# Shaping a minibinder against ribosomal protein eS6

A methionine, with its flexible, sulfur-bearing side chain, sits in a loop among the polar and nonpolar residues of our site. It belongs to small ribosomal subunit protein eS6 from a Candidatus Bathyarchaeota archaeon, and our sequence may cover just one domain.

The target: MPPRLKLNITDSKNRKSEPLLLDGSQAAPFIGLKIGDIVDGSLIGRPGERFKITGGADISGFPMIQGLRGSVKKYMLLDHGKGQKKYPKGYRVKKMVRGEMISEDTAQVNLIKVD

The starting binder, a helical design of 94 residues: SEEERERAREVAGSILQAVVAESRRILRALAERADEFIEAIRNVERGVDFIVRLIREADRGERERAVRALRRLMERDRGDYAPEGREVIRRVRQ

This is the structural model for those sequences.
């Protein structure tokens, strides 16, 4: 069973952002696509519109990183965020991230409406 | 291997996205067989078999639109999916 997929659809021109929850069957067409891909709106019931995949997260909440090939789960050294004040400035924190490709483990995908 | 599975997902996703944009019937068939699809994308050959079966559920006009969409994908996409796209087209036209 493909997992449920939460879409976050943004239309910057009209300053609108809306969630769309796809069940596993509706999510199947997104598997294998990656950050940067353009999708036809017919996949989400909006024919005539086009959308760009801008990001997402897996079922554990690990963010997808553009440029990391595939859907791999990987530790990466990242600059610490503002919520990690235990560490000196400039100290990097090891964080789990996901590759750029949508897979069975993806839970959220961010779309932005294009032209 | 994991690399083979990643490749299979990429191939299937790109081909299906192009094809389902041309037919609500194919999109519906994919939705009805989503569990089968997940098993099929464990390797490229099984993914291609699955896609061919989906396209054959559509009528002649929808199948022709799907074939045209695949040709456009193969021309646009540096040839990454051309072998798989040609195989799908070959089988659909049998």
């Amino acid at each position: 069973m493909p997992p449920r997929l939460k879409l976050n659809i943004t239309d910057s021109k009209n300053r609108k952002s809306e969630p769309l929850l796809l069940d596993g069957s509706q999510a199947a067409p997104f598997i294998g696509l990656k950050i940067g891909d353009i999708v036809d709106g017919s996949l989400i019931g909006r024919p005539g519109e086009r959308f760009k995949i801008t990001g997402g997260a897996d079922i554990s909440g690990f963010p997808m990183i553009q440029g990391l090939r595939g859907s791999v789960k990987k530790y990466m050294l990242l600059d610490h965020g503002k919520g990690q004040k235990k560490y000196p400035k400039g100290y990097r924190v090891k964080k789990m991230v996901r590759g750029e490709m949508i897979s069975e483990d993806t839970a959220q995908v961010n779309l932005i409406k294009v032209d | 291997s994991e690399e083979e599975r990643e490749r299979a997902r990429e191939v299937a996703g790109s081909i299906l996205q192009a094809v389902v944009a041309e037919s609500r019937r194919i999109l519906r068939a994919l939705a009805e067989r989503a569990d089968e699809f997940i098993e099929a994308i464990r390797n490229v050959e099984r993914g291609v078999d699955f896609i061919v079966r989906l396209i054959r559920e559509a009528d002649r006009g929808e199948r022709e639109r799907a074939v045209r969409a695949l040709r456009r994908l193969m021309e646009r996409d540096r040839g990454d999916y051309a072998p798989e796209g040609r195989e799908v087209i070959r089988r659909v036209r049998q």

All structures and binding effects here are computed, and however plausible they look, none has been measured. Each variant is made from the best design so far, called the reference, and compared with it. Mutations are always in the binder.

## 1. E6L and F37L

Would you expect E6L with F37L to make a better or a worse binder? A worse one, by prediction. In the reference, Glu6 on helix 1 hydrogen-bonds to target Ser71, including its backbone, and rests against Gly70 and Met101. Phe37 on helix 2 covers target Ala28 and Ile31. Leucine can neither form those bonds nor match the ring's breadth. The variant finds no reliable placement, and either mutation could be responsible.

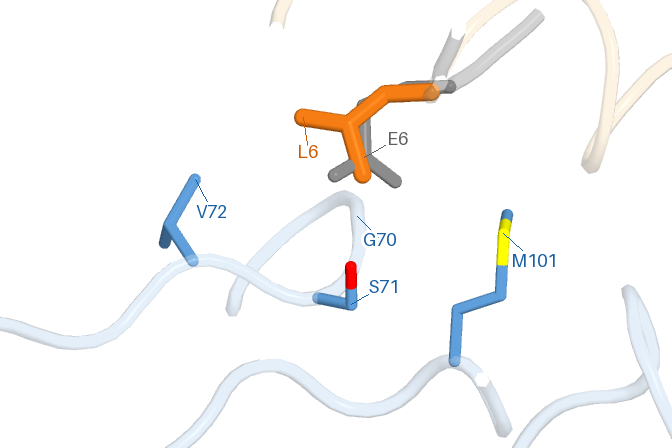
E6L near target Gly70, Ser71 and Met101, with the old side chain gray, the new one orange and target residues blue. Throughout, dashed lines are the polar contacts of just the one model drawn; a bond that most other predictions lack is treated as absent in the text.

## 2. S14W and Q17L

Is the S14W, Q17L variant predicted to bind more tightly than the reference? No, about as tightly. On helix 1, Ser14 only grazes target Leu33, and tryptophan makes no lasting contact in its place. Leu17 leans on Leu33 as glutamine did. Added hydrophobic surface probably earns little unless it finds more target to cover. The reference stays.

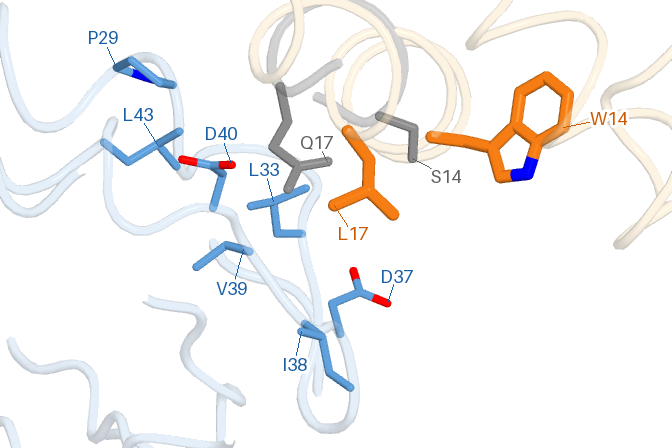
S14W and Q17L with target Leu33, Val39 and their neighbors.

## 3. L30F and D35F

Is the computed effect of L30F with D35F on affinity enhancing, neutral or detrimental? Detrimental. Both positions lie on helix 2, where Leu30 meets target Pro29 and Asp35 hydrogen-bonds to the backbone of target Met1. Two rigid rings may be hard to fit here, but the variant's position is too uncertain to tell.

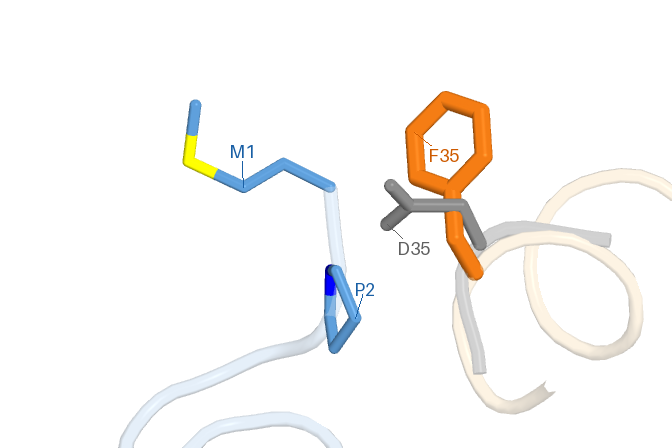
D35F beside target Met1 and Pro2.

## 4. E6A and E10T

Do E6A and E10T together improve or worsen the binder? They are predicted to worsen it. Alanine cannot reproduce Glu6's bonds to target Ser71, and threonine lacks the charge for Glu10's salt bridge to target Arg69. With two acids gone from helix 1, no dependable pose emerges, and we cannot separate their effects.

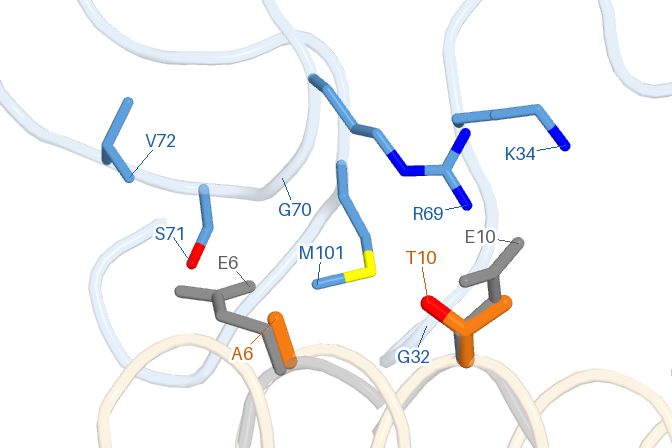
E6A and E10T, laid onto the earlier design's pose, near target Arg69, Ser71 and Met101.

## 5. E6Q

Should the E6Q variant hold the target more tightly than the reference? No, the prediction is less tightly. Glutamine keeps glutamate's length and can still hydrogen-bond, yet the complex loses its well-defined arrangement. We can infer that target Ser71 and its loop prefer a charged carboxylate, a stronger hydrogen-bond acceptor than an amide.

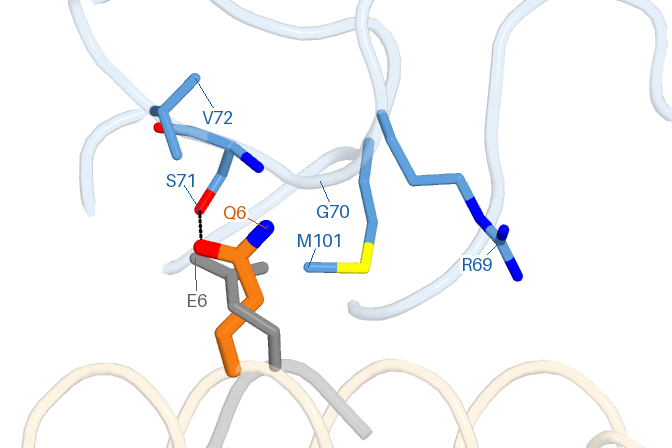
E6Q beside target Arg69, Gly70, Ser71 and Met101.

## 6. A34L

How would you classify the modelled effect of A34L on affinity? Detrimental. Ala34 on helix 2 nestles against target Pro2 and Ser25, and with leucine the binder has no convincing placement. Where surfaces approach this closely, a methyl group may be all that fits.

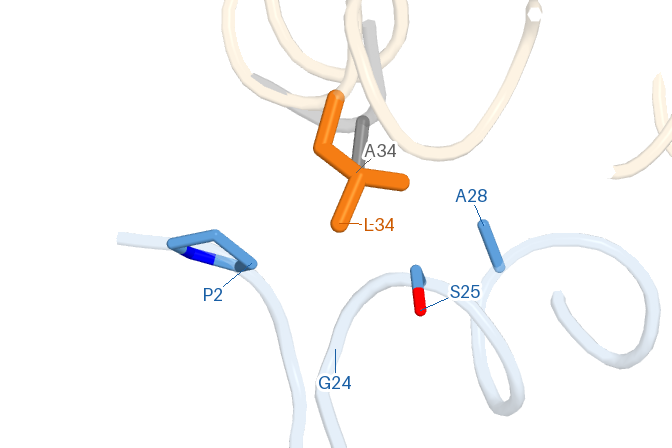
A34L among target Pro2, Gly24, Ser25 and Ala28.

## 7. L27A

Does L27A give a better or a worse binder? A worse one, as computed. Leu27 on helix 2 merely brushes target Pro29 and Ser42, so its contacts hardly explain why the pose becomes uncertain. Perhaps the leucine also supports the binder's own fold.

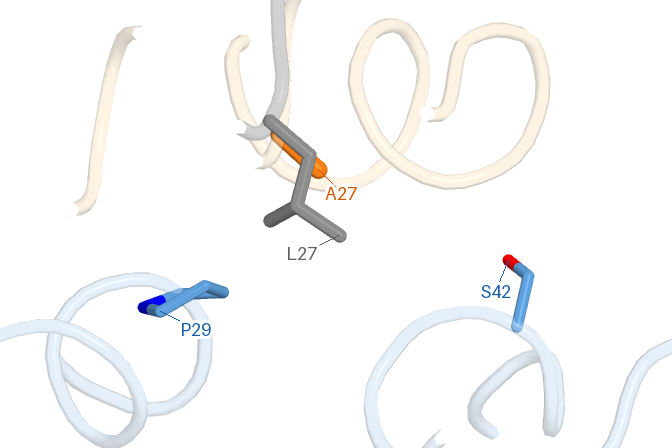
L27A, laid onto the earlier design's pose, near target Pro29 and Ser42.

## 8. E10H

Is tighter binding predicted for the E10H variant? No, it is about the same. Glu10's salt bridge with target Arg69 disappears, and histidine lies against target Met101 instead. Either the new packing compensates or the bridge is worth little. We keep the reference.

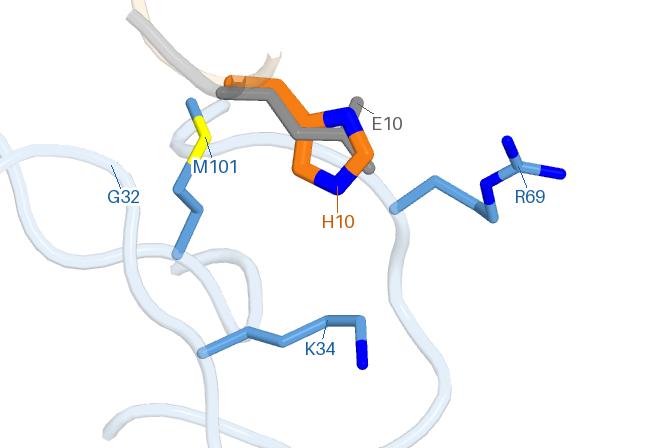
E10H with target Lys34, Arg69 and Met101.

## 9. A21S

Is A21S expected to enhance affinity, leave it alone or reduce it? Its predicted effect is neutral. Ala21 on helix 1 rests on target Asp40. Serine's hydroxyl could in principle bond to that acid, but it only skims it, and the mutation is set aside.

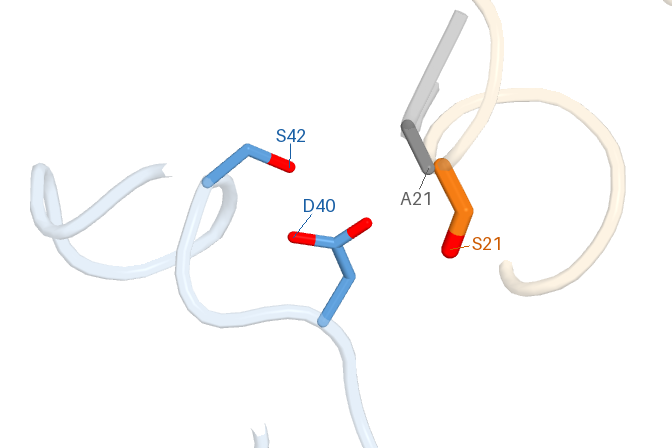
A21S near target Asp40 and Ser42.

## 10. E6D

What is your verdict on E6D, better or worse? Far better, by prediction. Aspartate retains the hydrogen bonds to target Ser71 and the packing on Gly70 and Met101, though it no longer packs on Ser71 itself. The contacts alone do not explain so large a gain. Plausibly, a side chain one carbon shorter presents the same charge with less flexibility to give up. This variant becomes the reference.

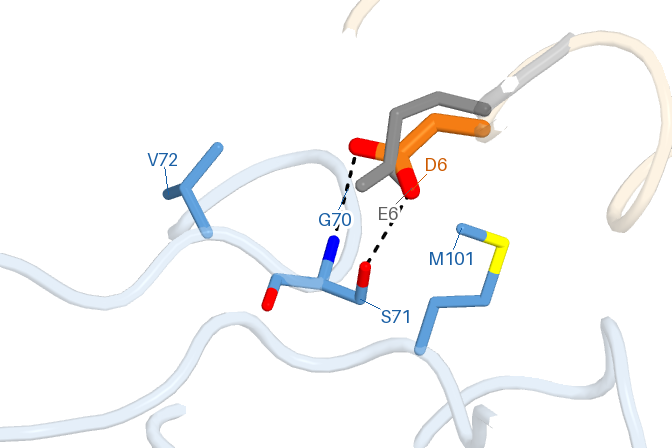
E6D against target Gly70, Ser71 and Met101.

## 11. R9D and Q17R

Does the R9D, Q17R variant bind more tightly in the model? No, far less tightly. On helix 1, Arg9 forms a salt bridge with target Glu104 and lies across Ile31, Met101 and Ser103, while Gln17 touches target Leu33 and Val39. The mutations put an acid near an acid and a charge beside nonpolar residues. Either could explain why no credible pose remains.

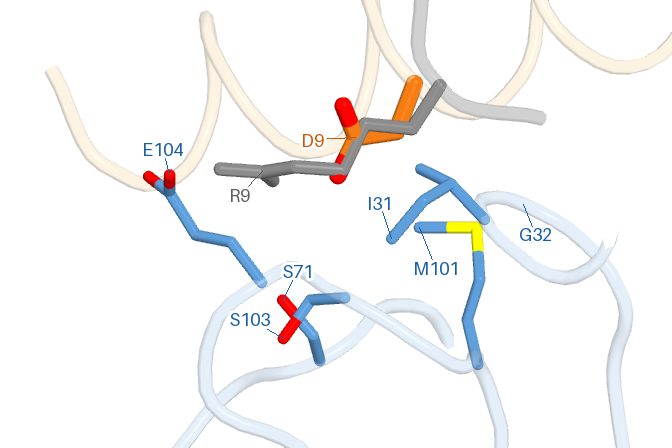
R9D near target Ile31, Met101, Ser103 and Glu104.

## 12. D6K and I38F

Where would you place D6K with I38F: enhancing, neutral or detrimental? Strongly detrimental to predicted affinity. Lysine reverses Asp6's charge and cannot accept hydrogen bonds from target Ser71. Phenylalanine brings a stiff ring where Ile38, on helix 2, fits against target Pro2 and Glu104. The docking becomes uncertain, and although E6Q gives us reason to suspect lysine, the ring may contribute.

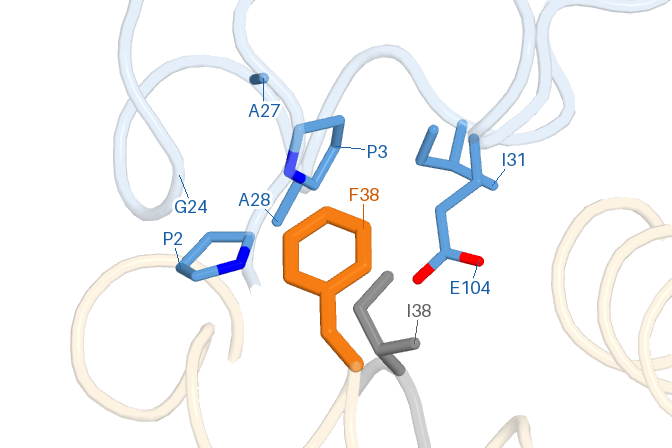
I38F among target Pro2, Ala28, Ile31 and Glu104.

## 13. E10R and A21S

Do E10R and A21S make the binder better or worse? Better, the prediction says. In this reference, Glu10 pairs with target Lys34 and touches Met101. Arg10 instead forms a salt bridge with target Asp37, hydrogen-bonds to the Gly32 backbone and packs along Lys34, despite their like charges. Ser21 sits on target Asp40 as alanine did. Since A21S alone was neutral earlier, arginine is the likelier source of the gain. Both mutations carry forward.

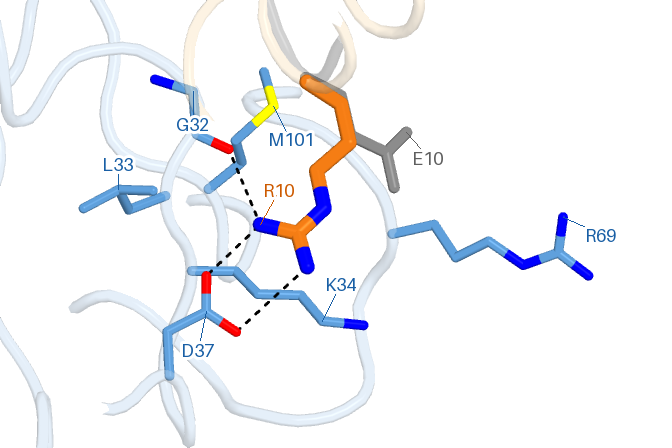
E10R with target Gly32, Lys34 and Asp37.

## 14. D6E and R56L

Would the D6E, R56L variant be expected to bind more tightly? No, much less tightly. Glu6 still bonds to target Ser71, and position 56 on helix 3 has no consistent target contact as either residue. The contacts leave the drop unexplained. It agrees with the earlier preference for aspartate, although R56L might also affect the fold.

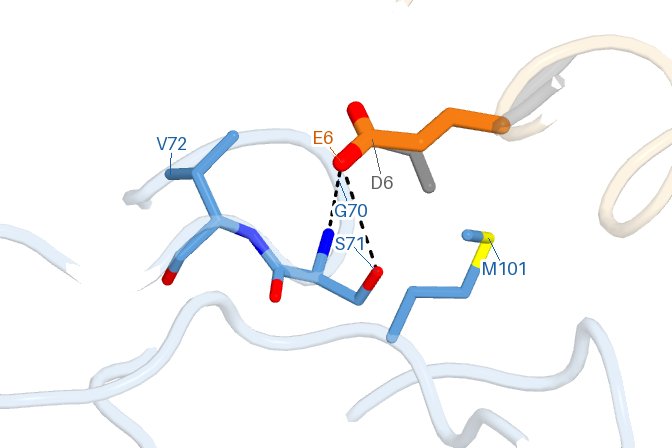
D6E beside target Gly70, Ser71 and Met101.

## 15. R9L and L30W

How do R9L and L30W affect computed affinity? They are detrimental. Leu9 keeps contact with target Met101 but cannot form the salt bridge to Glu104. Trp30 covers target Ala28 and Pro29, just as leucine did. The binder shifts, so that Asp6 leaves target Gly70 and Met101 and Arg10 loses its bond to Gly32. Either the missing charge or the extra bulk could start that movement.

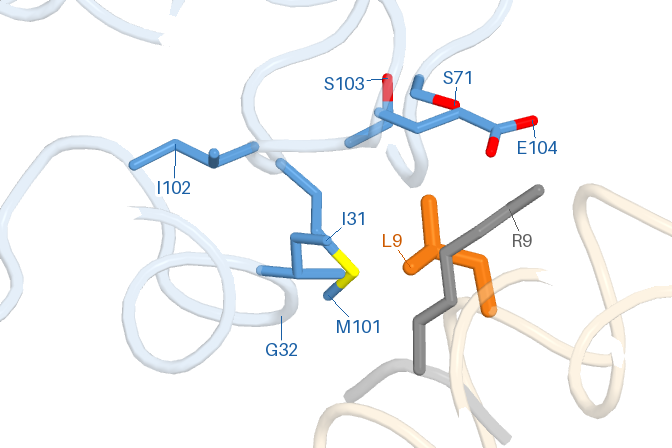
R9L near target Ile31, Met101, Ser103 and Glu104.

## 16. A34M and F37W

Is the binder better or worse with A34M and F37W? Far worse, as modelled. Both enlarge helix 2, where Ala34 meets target Pro2 and Ser25 and Phe37 meets target Ala28. The variant settles into no trustworthy pose. Crowding at position 34 would fit the A34L result, but tryptophan may share the blame.

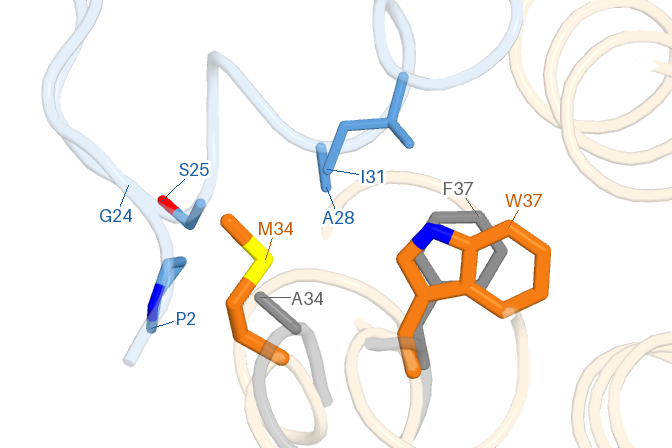
A34M and F37W facing target Pro2, Ser25, Ala28 and Ile31.

## 17. L30A

Is the L30A variant predicted to grip more tightly than the reference? No, far less tightly. Leu30 spans target Ala28 and Pro29, whereas alanine makes no sustained contact. This single mutation suggests that covering that small nonpolar patch matters a great deal.

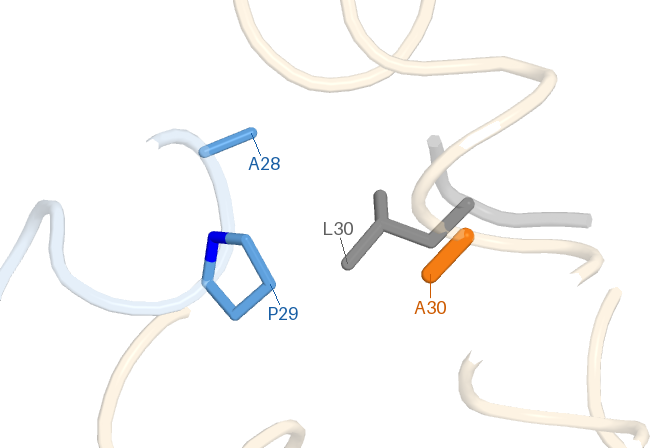
L30A opposite target Ala28 and Pro29.

## 18. D35A and I38M

Would you call D35A with I38M enhancing, neutral or detrimental? Enhancing, for predicted affinity. Ala35 gives up aspartate's hydrogen bond to target Met1 but stays in touch with it. Met38 keeps isoleucine's contacts with target Pro2 and Glu104 and also reaches Met1 and Ile31. Binder Phe37 picks up Ile31 too, while Leu27 loses target Leu43. A flexible, unbranched chain may fill this largely nonpolar corner better, though neither mutation is tested alone. The pair enters the reference.

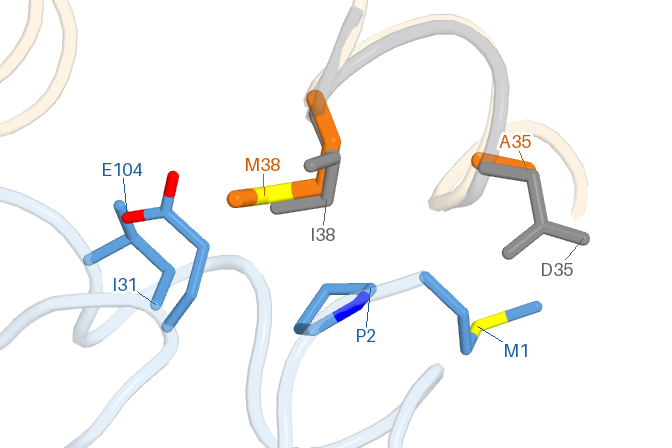
D35A and I38M with target Met1, Pro2, Ile31 and Glu104.

## 19. F37Y

Does F37Y leave us with a better or a worse binder? Neither; it is predicted to stay comparable. Tyrosine keeps the ring's contact with target Ala28, loses the one with Ile31 and adds no hydrogen bond. The hydroxyl seems tolerated without being useful, so Phe37 stays.

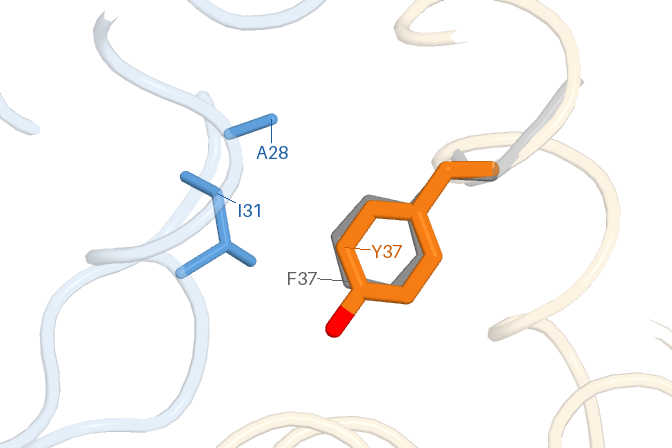
F37Y beside target Ala28 and Ile31.

## What this target wants

The best design is variant 18, which carries E6D, E10R, A21S, D35A and I38M. It has a confidently modelled interface and is predicted to bind far better than the start.

Its sequence: SEEERDRARRVAGSILQAVVSESRRILRALAERAAEFMEAIRNVERGVDFIVRLIREADRGERERAVRALRRLMERDRGDYAPEGREVIRRVRQ

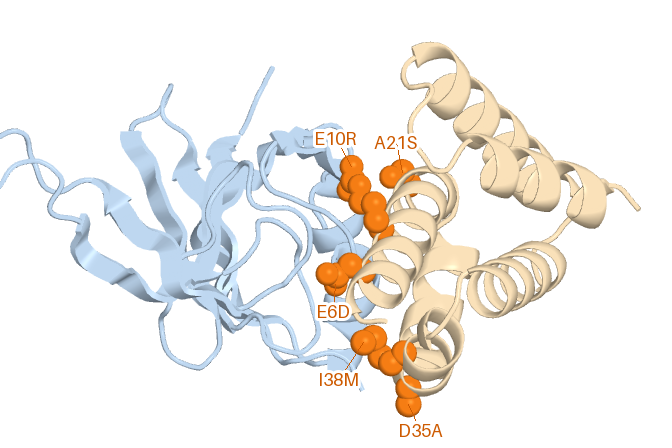
The final complex, with the target pale blue, the binder pale orange and side chains that differ from the start as orange spheres.

On helix 1, the predictions favor well-placed charges. The clearest preference is for a short acid, Asp6, at target Ser71. Arg9 facing target Glu104 and Arg10 reaching target Asp37 and Gly32 also appear favorable, though that evidence comes from paired mutations. Position 21 accepts alanine or serine.

On helix 2, they favor nonpolar side chains of fitting size: Leu30 over target Ala28 and Pro29, a small Ala34 against Pro2 and Ser25, and phenylalanine or tyrosine at 37. Ala35 and Met38 do well together beside the target's N terminus.

The predictions argue against lengthening or neutralizing Asp6, trimming Leu27 or Leu30 to alanine, and enlarging Ala34. Every variant that brings a new phenylalanine or tryptophan to helix 2 also fares worse, though always with a second mutation. Here, fit appears to count for more than bulk.